# A helical minibinder on selenocysteine-specific elongation factor

The surface covered by this binder is built mostly of helices and loops. Alanine, proline, leucine and phenylalanine give it a nonpolar core, while polar side chains and exposed backbone offer hydrogen bonds. It belongs to the selenocysteine-specific elongation factor of Pseudomonadota, represented here by what may be a single domain.

Target sequence: MRNGPRLHLPGHAATLAPEESALAARLLPLLAAGAFDPPWVRDLARTLEQPEDRVRQLLRKLLRRGEVAQVVKDLFYHRDQMASLAALAGDLAARPEGLNAAAFRDATGLGRKRAIQILEFFDRVGYTRRLRDTHVLRNESAYGGARQAQ

Starting binder, 80 residues: SAAAEARRFIRRYQRRFQEMVIEGESLDELRRVVRRFRRRFRRRFLGRPGPESELIPLMYKAAMSTFESSLRVIDEAEAQ

In silico complex, binder last:
Amino acid sequence: MRNGPRLHLPGHAATLAPEESALAARLLPLLAAGAFDPPWVRDLARTLEQPEDRVRQLLRKLLRRGEVAQVVKDLFYHRDQMASLAALAGDLAARPEGLNAAAFRDATGLGRKRAIQILEFFDRVGYTRRLRDTHVLRNESAYGGARQAQ
Amino acid sequence: SAAAEARRFIRRYQRRFQEMVIEGESLDELRRVVRRFRRRFRRRFLGRPGPESELIPLMYKAAMSTFESSLRVIDEAEAQ
């Protein structure tokens, strides 16, 4: 279930063939174990001994099912890890120094480029809004438990 | 820095996990390795004050959530 109830039609966007389900069972643990820095499609394909296009096709289906999030081309996060990153970003946004690339990089241990890519993803999905060199939580957010805590 | 050391630890975990998948290790073995890395991460980064053990509590929480998610995903794969 992603982006609201409009995409919940049975069998339309969520059905995996048996071979796709078997591949997903091997792929998803690799993404989860990748934590903040999951493997790229090329690395997944090499590890799973599958063509890159087959991995991309499966990941697109998993994306539609809400099981992964795509940060940039060929880079996908398991939904659990993305939720954790969103929570960390929200905690940083509440601090005096705010949510910026340096703070997010230091908190995650990622490189600067990756930290920016994730923050830009949060901007794209409406979790944050860019404000000069910082990012601030939006009033309405898909990841926004902070609103309900008030 | 503590953040850099935690990143290197997580990268070692990721590499080991990937190797085990390539080698065809069982889900039980994968689970045992995740539990071992979780225990070692906790011991290294939580309770031992020092320059490298000054991991920000938020970073520690996010890393521990990663190990818990890995265990959950392994369980889901087993049910298939």

At the outset, the binder's first helix lies against target residues including Pro29, Leu30, Ala33 and Thr47. Its third helix runs from the target's Leu88 and Asp91, past Phe36, to Ala25. Each mutant is made from the baseline, the best design so far, and compared with it. All structures and binding effects described here are computed predictions rather than measurements.

## V73I

With V73I in place, the binder is predicted to underperform the baseline. Val73, on its third helix, rests against target Leu28, Pro29, Ala32 and His78. The extra carbon of isoleucine may fit less well here, but the mutant cannot be placed reliably on the target, so the cause is uncertain.

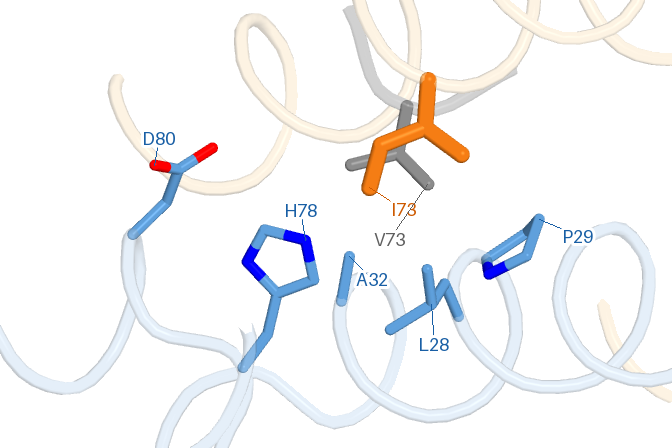
V73I beside target Leu28, Pro29, Ala32 and His78, with the old side chain gray, the new one orange and target residues blue. In every panel, a dashed line is a polar contact in that particular model; the discussion ignores those that don't recur across predictions.

## Q18A

The Q18A mutant is expected to bind less avidly than the baseline. Gln18, on the binder's first helix, hydrogen-bonds to target Thr47, which the methyl group of alanine cannot do. Losing a long polar side chain may be the cost, though no dependable model of the complex confirms it.

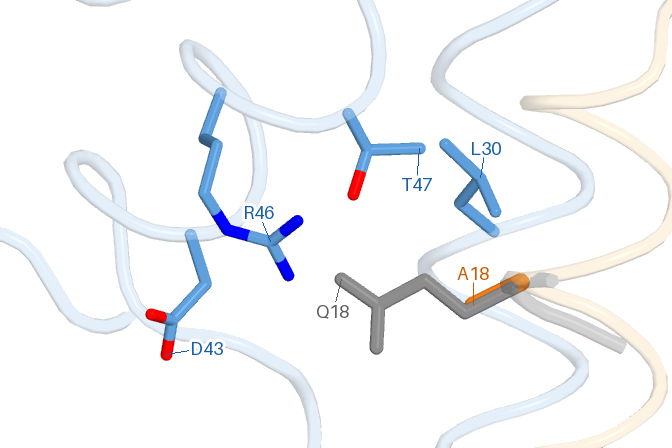
Q18A with target Leu30, Asp43, Arg46 and Thr47.

## Q14L/S69E/V73Y

Q14L/S69E/V73Y is predicted to make a far looser binder. In the baseline, binder Gln14 hydrogen-bonds to the backbone of target Asp37, and binder Ser69 to target Asp80 and Gln81. Leucine gives up the first bond, glutamate brings negative charge toward an aspartate, and tyrosine puts a large ring in the valine's place. The mutant's bound position is unresolved, and no one substitution can be blamed.

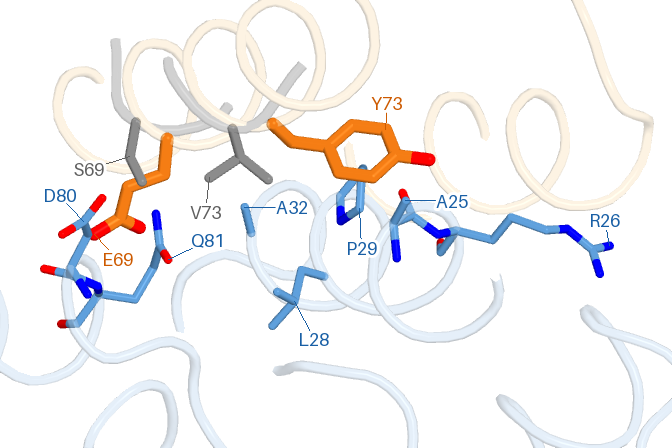
V73Y and S69E laid onto the earlier design's pose, near target Leu28, Pro29, Ala32, Asp80 and Gln81.

## F17W

With F17W, the modelled binder falls short of the baseline. Phe17, on its first helix, covers target Pro29, Leu30 and Ala33. Tryptophan may be too bulky for this nonpolar patch, although its placement is too uncertain to tell.

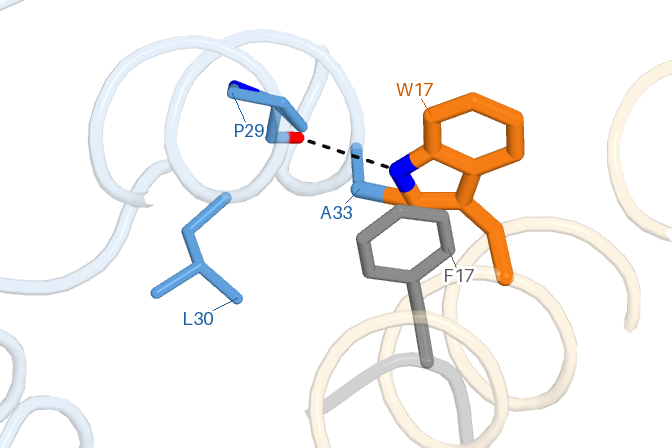
F17W with target Pro29, Leu30 and Ala33.

## T66Q

The T66Q mutant is expected to hold the target less firmly than the baseline. Thr66, midway along the binder's third helix, sits against target Ala35. A longer, more polar glutamine plausibly suits that close contact poorly, but there is no trustworthy arrangement to inspect. The starting design remains the baseline.

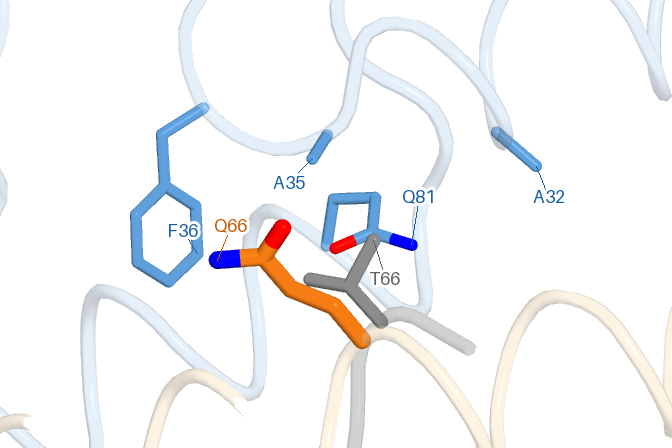
T66Q with target Ala32, Ala35, Phe36 and Gln81.

## I10M

I10M is predicted to make a tighter binder and is carried forward. Ile10, on the binder's first helix, only grazes target Ala35, and the more flexible methionine makes no persistent contact with the target in this model. The contacts do not explain the gain.

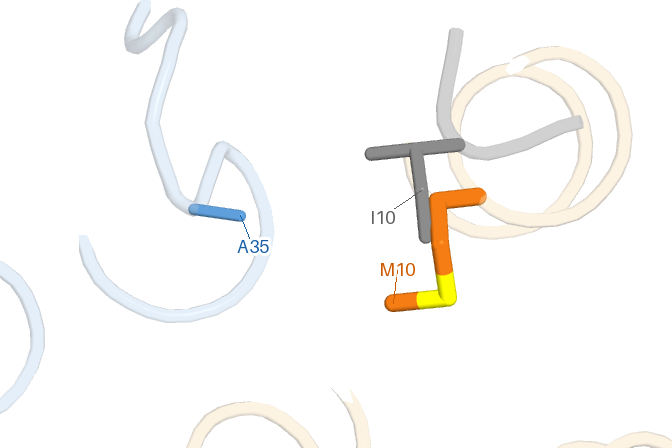
I10M near target Ala35.

## V73I on the Met10 baseline

With V73I added, the binder is again computed to underperform the baseline. Its valine contacts target Leu28, Pro29 and His78, whereas isoleucine keeps only the last two. Binder Tyr13 also leaves target Ala33. The larger side chain thus seems to yield less packing.

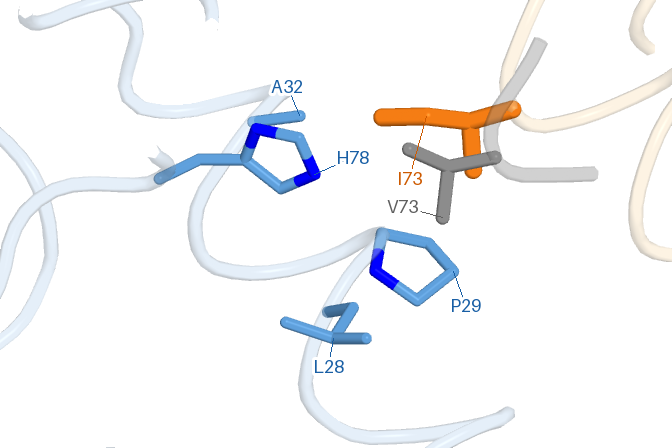
V73I with target Leu28, Pro29, Ala32 and His78.

## Q18R

The Q18R mutant is expected to bind about as well as the baseline and is not kept. Binder Gln18 now merely brushes target Leu30 and Pro39, and arginine brushes only Leu30, consistent with a peripheral site that accepts either long polar residue. Binder Tyr13 loses target Ala33 here too, without evident cost.

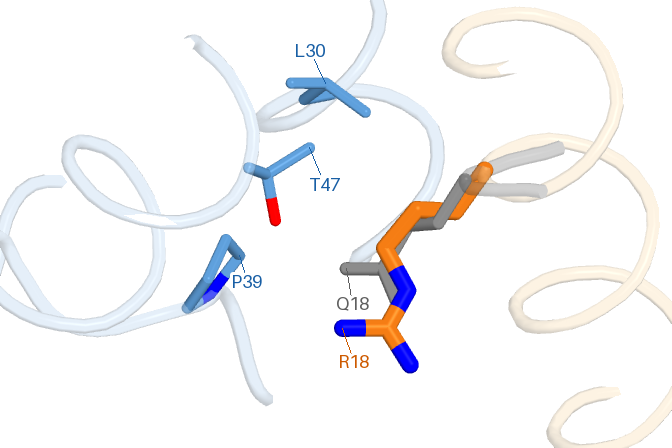
Q18R with target Leu30, Pro39 and Thr47.

## Q18R/E54S/A79S

Q18R/E54S/A79S is predicted to tighten binding, and all three substitutions enter the baseline. In a binder loop, the salt bridge from Glu54 to target Arg95 gives way to backbone hydrogen bonds from Ser54 and its neighbor Ser53 to the same arginine. Binder Arg18 lightly touches target Ala33 and Thr47, while binder position 79 has no lasting contact before or after.

Packing along the first helix also shifts, with binder Val21 replacing Phe17 against target Pro29. Since Q18R alone is neutral, the loop change is a plausible contributor, but no mutant isolates it.

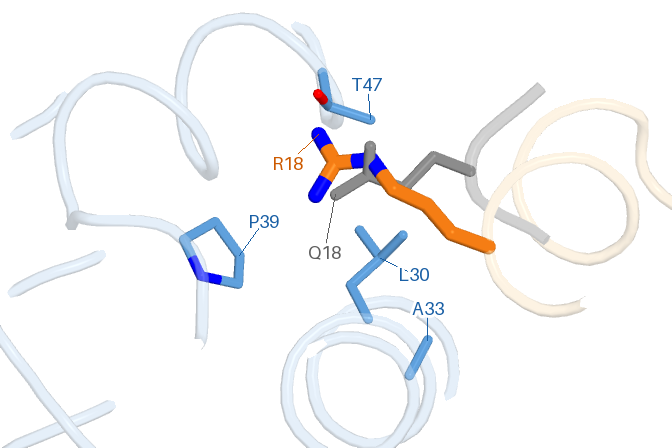
Q18R with target Leu30, Ala33, Pro39 and Thr47.

## V73I on the Met10/Arg18/Ser54/Ser79 baseline

With V73I in this setting, the binder is predicted to match the baseline. Valine and isoleucine both meet target Pro29, Ala32 and His78, which may explain the tie. The extra carbon brings no advantage in any of these backgrounds, and valine stays.

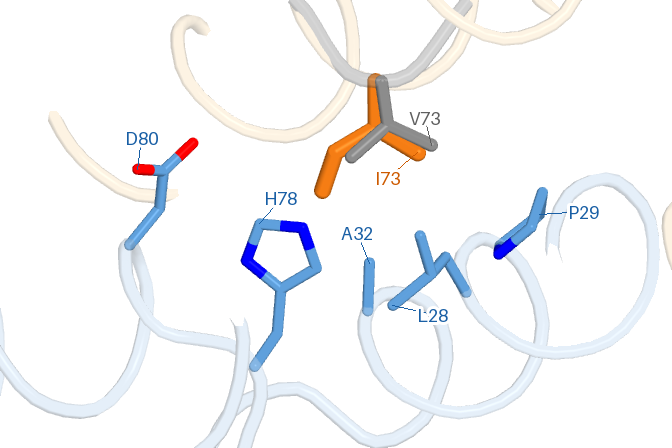
V73I with target Leu28, Pro29, Ala32, His78 and Asp80.

## M59V

The M59V mutant is expected to bind far more avidly than the baseline and replaces it. Both side chains, on the binder's third helix, lie against target Ala107, so the visible differences are elsewhere. Binder Arg7 gains a salt bridge to target Asp106 and packing against Asp106 and Thr108. Meanwhile, binder Val21 releases target Pro29 and Leu30, and binder Ile22 releases target Thr47. The shorter valine may let the binder settle closer to the target segment around Ala107.

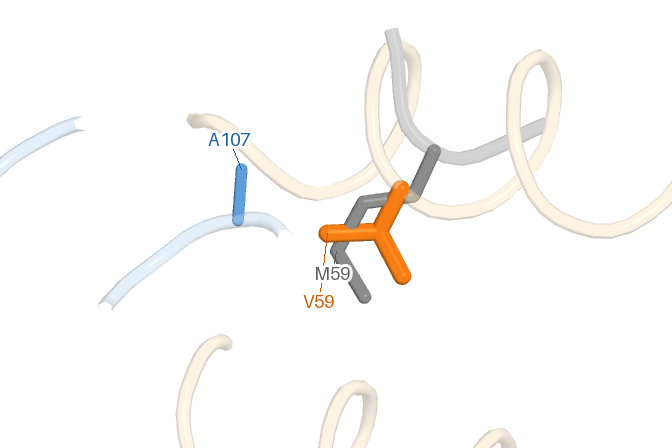
M59V beside target Ala107.

## R72K

R72K makes the modelled binder neither tighter nor looser. Either residue at this third-helix position forms a salt bridge with target Asp80, suggesting that the two positive groups are interchangeable here. Arginine is retained.

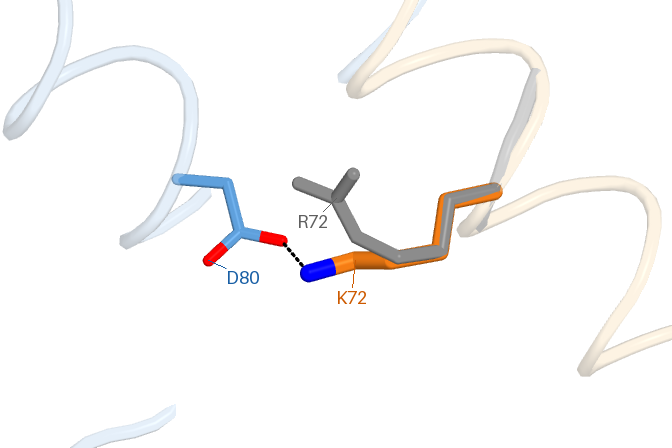
R72K beside target Asp80.

## F17L

With F17L in place, the binder is predicted to fall far below the baseline. Leucine still meets target Ala33, as phenylalanine does, but binder Arg7 loses its salt bridge to target Asp106 and its packing there and on Thr108. Binder Val21 returns to target Pro29 and Leu30. This reverses much of the rearrangement seen with M59V. Taken with F17W, it suggests that the size and shape of the phenyl ring help seat the first helix.

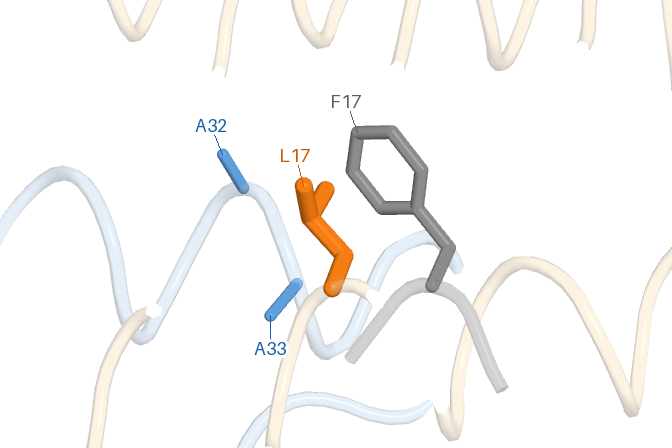
F17L with target Ala32 and Ala33.

## R7Y/M10T/S70F

The R7Y/M10T/S70F mutant is expected to bind far less avidly than the baseline. Binder Tyr7 keeps target Gly109 but loses the arginine's hold on Asp106 and Thr108. Binder Met10 by now reaches target Phe36 and Thr108, whereas the shorter threonine finds no stable partner.

On the third helix, binder Ser70 hydrogen-bonds to target Gln81 and the backbone of Ala32. Phenylalanine trades these bonds for packing against target Pro29, Ala32 and Ala33, while binder Phe17 and Val73 lose contacts in that area. Any of the three substitutions could contribute to the decline.

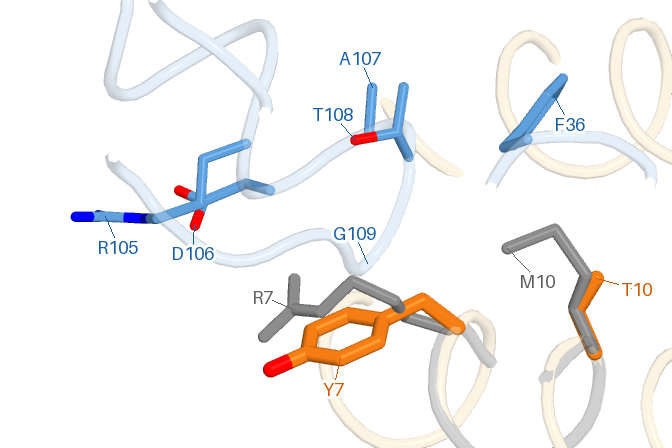
R7Y and M10T with target Phe36, Asp106, Thr108 and Gly109.

## R7P/A62Y/I74A

R7P/A62Y/I74A leaves predicted binding about unchanged and is not adopted. Binder Pro7 only skims target Asp106 and Gly109, and binder Ala74 keeps little of the isoleucine's contact with target Pro29. Binder Ala62 touches target Phe36 and Leu88, whereas tyrosine spreads over Ser84, Ala87, Leu88 and Asp91, hydrogen-bonding to Asp91 and the Ala87 backbone. These gains may offset the losses, though the effects are not separated. Evidently the binder can do without Arg7 in this combination.

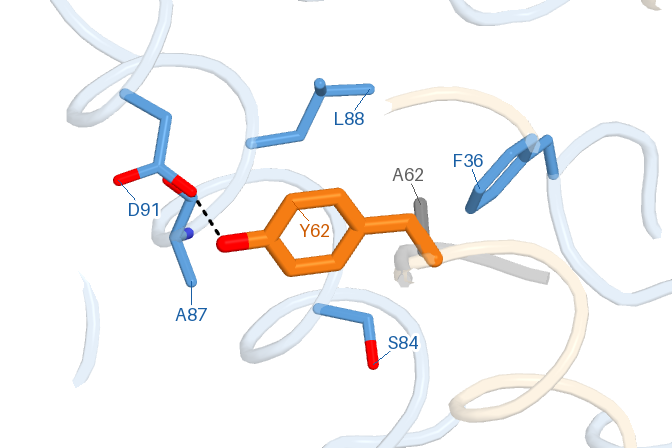
A62Y with target Phe36, Ser84, Ala87, Leu88 and Asp91.

## S54Y

With S54Y, the binder is computed to underperform the baseline by a wide margin. Its loop serine now makes only glancing contact with target Arg95, while tyrosine lies against both Leu92 and Arg95. The binder shifts, however: its first helix regains contacts with target Pro29, Ala33 and Gly34, and its Arg7 loses the salt bridge and packing around target Asp106. Added bulk in the loop seems to disturb the fit elsewhere.

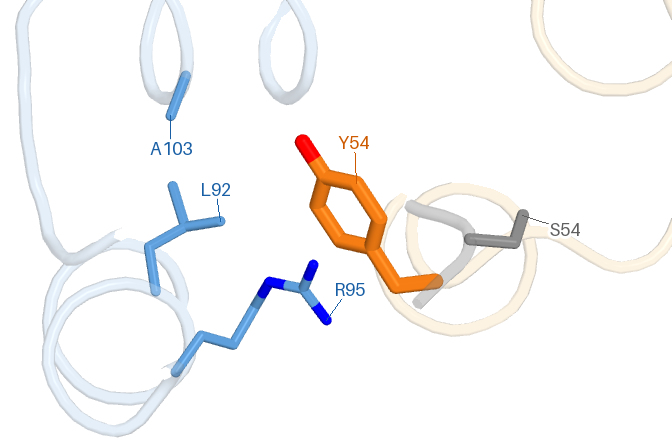
S54Y with target Leu92, Arg95 and Ala103.

## The resulting design: I10M/Q18R/E54S/M59V/A79S

The best design carries these five substitutions. It is predicted to bind far better than the starting design, and its interface is modelled with confidence.

Final binder: SAAAEARRFMRRYQRRFREMVIEGESLDELRRVVRRFRRRFRRRFLGRPGPESSLIPLVYKAAMSTFESSLRVIDEAESQ

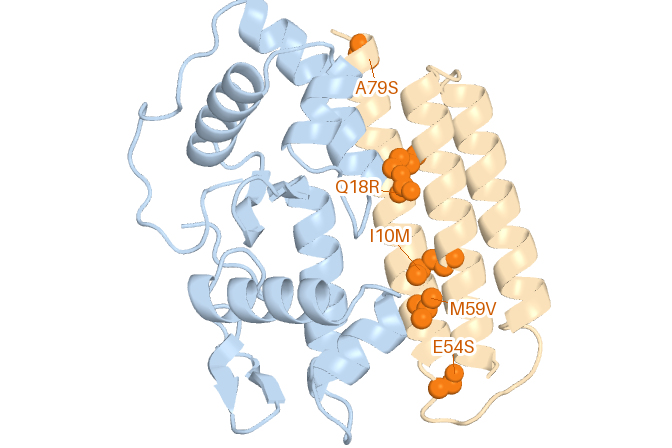
The final complex, with the target pale blue, the binder pale orange and side chains that differ from the start as orange spheres.

## What this target wants from a binder

The predictions favor compact side chains along much of the binder's third helix: Val59 against target Ala107, Thr66 against target Ala35 and Phe36, and Val73 in the patch around target Pro29. Of these, Val59 gives a large gain on its own. Polar contacts accompany them, from binder Ser70 to target Ala32 and Gln81, and from arginine or lysine at binder position 72 to target Asp80. Binder position 62 appears to have room for tyrosine.

On the first helix, the models prefer methionine at position 10, near target Phe36 and Thr108, and phenylalanine at 17, over target Ala33. Binder Arg7 and Arg11 pair with target Asp106 and Asp37, respectively, although Arg7 is replaceable in one combination. Binder position 18 accepts glutamine or arginine, and the loop facing target Arg95 fares best in designs with serine at 54.

The predictions argue against tyrosine at binder position 54, leucine or tryptophan at 17, alanine at 18, glutamine at 66 and added bulk at 73. They favor side chains that preserve the seating of both helices over those that merely enlarge a local contact.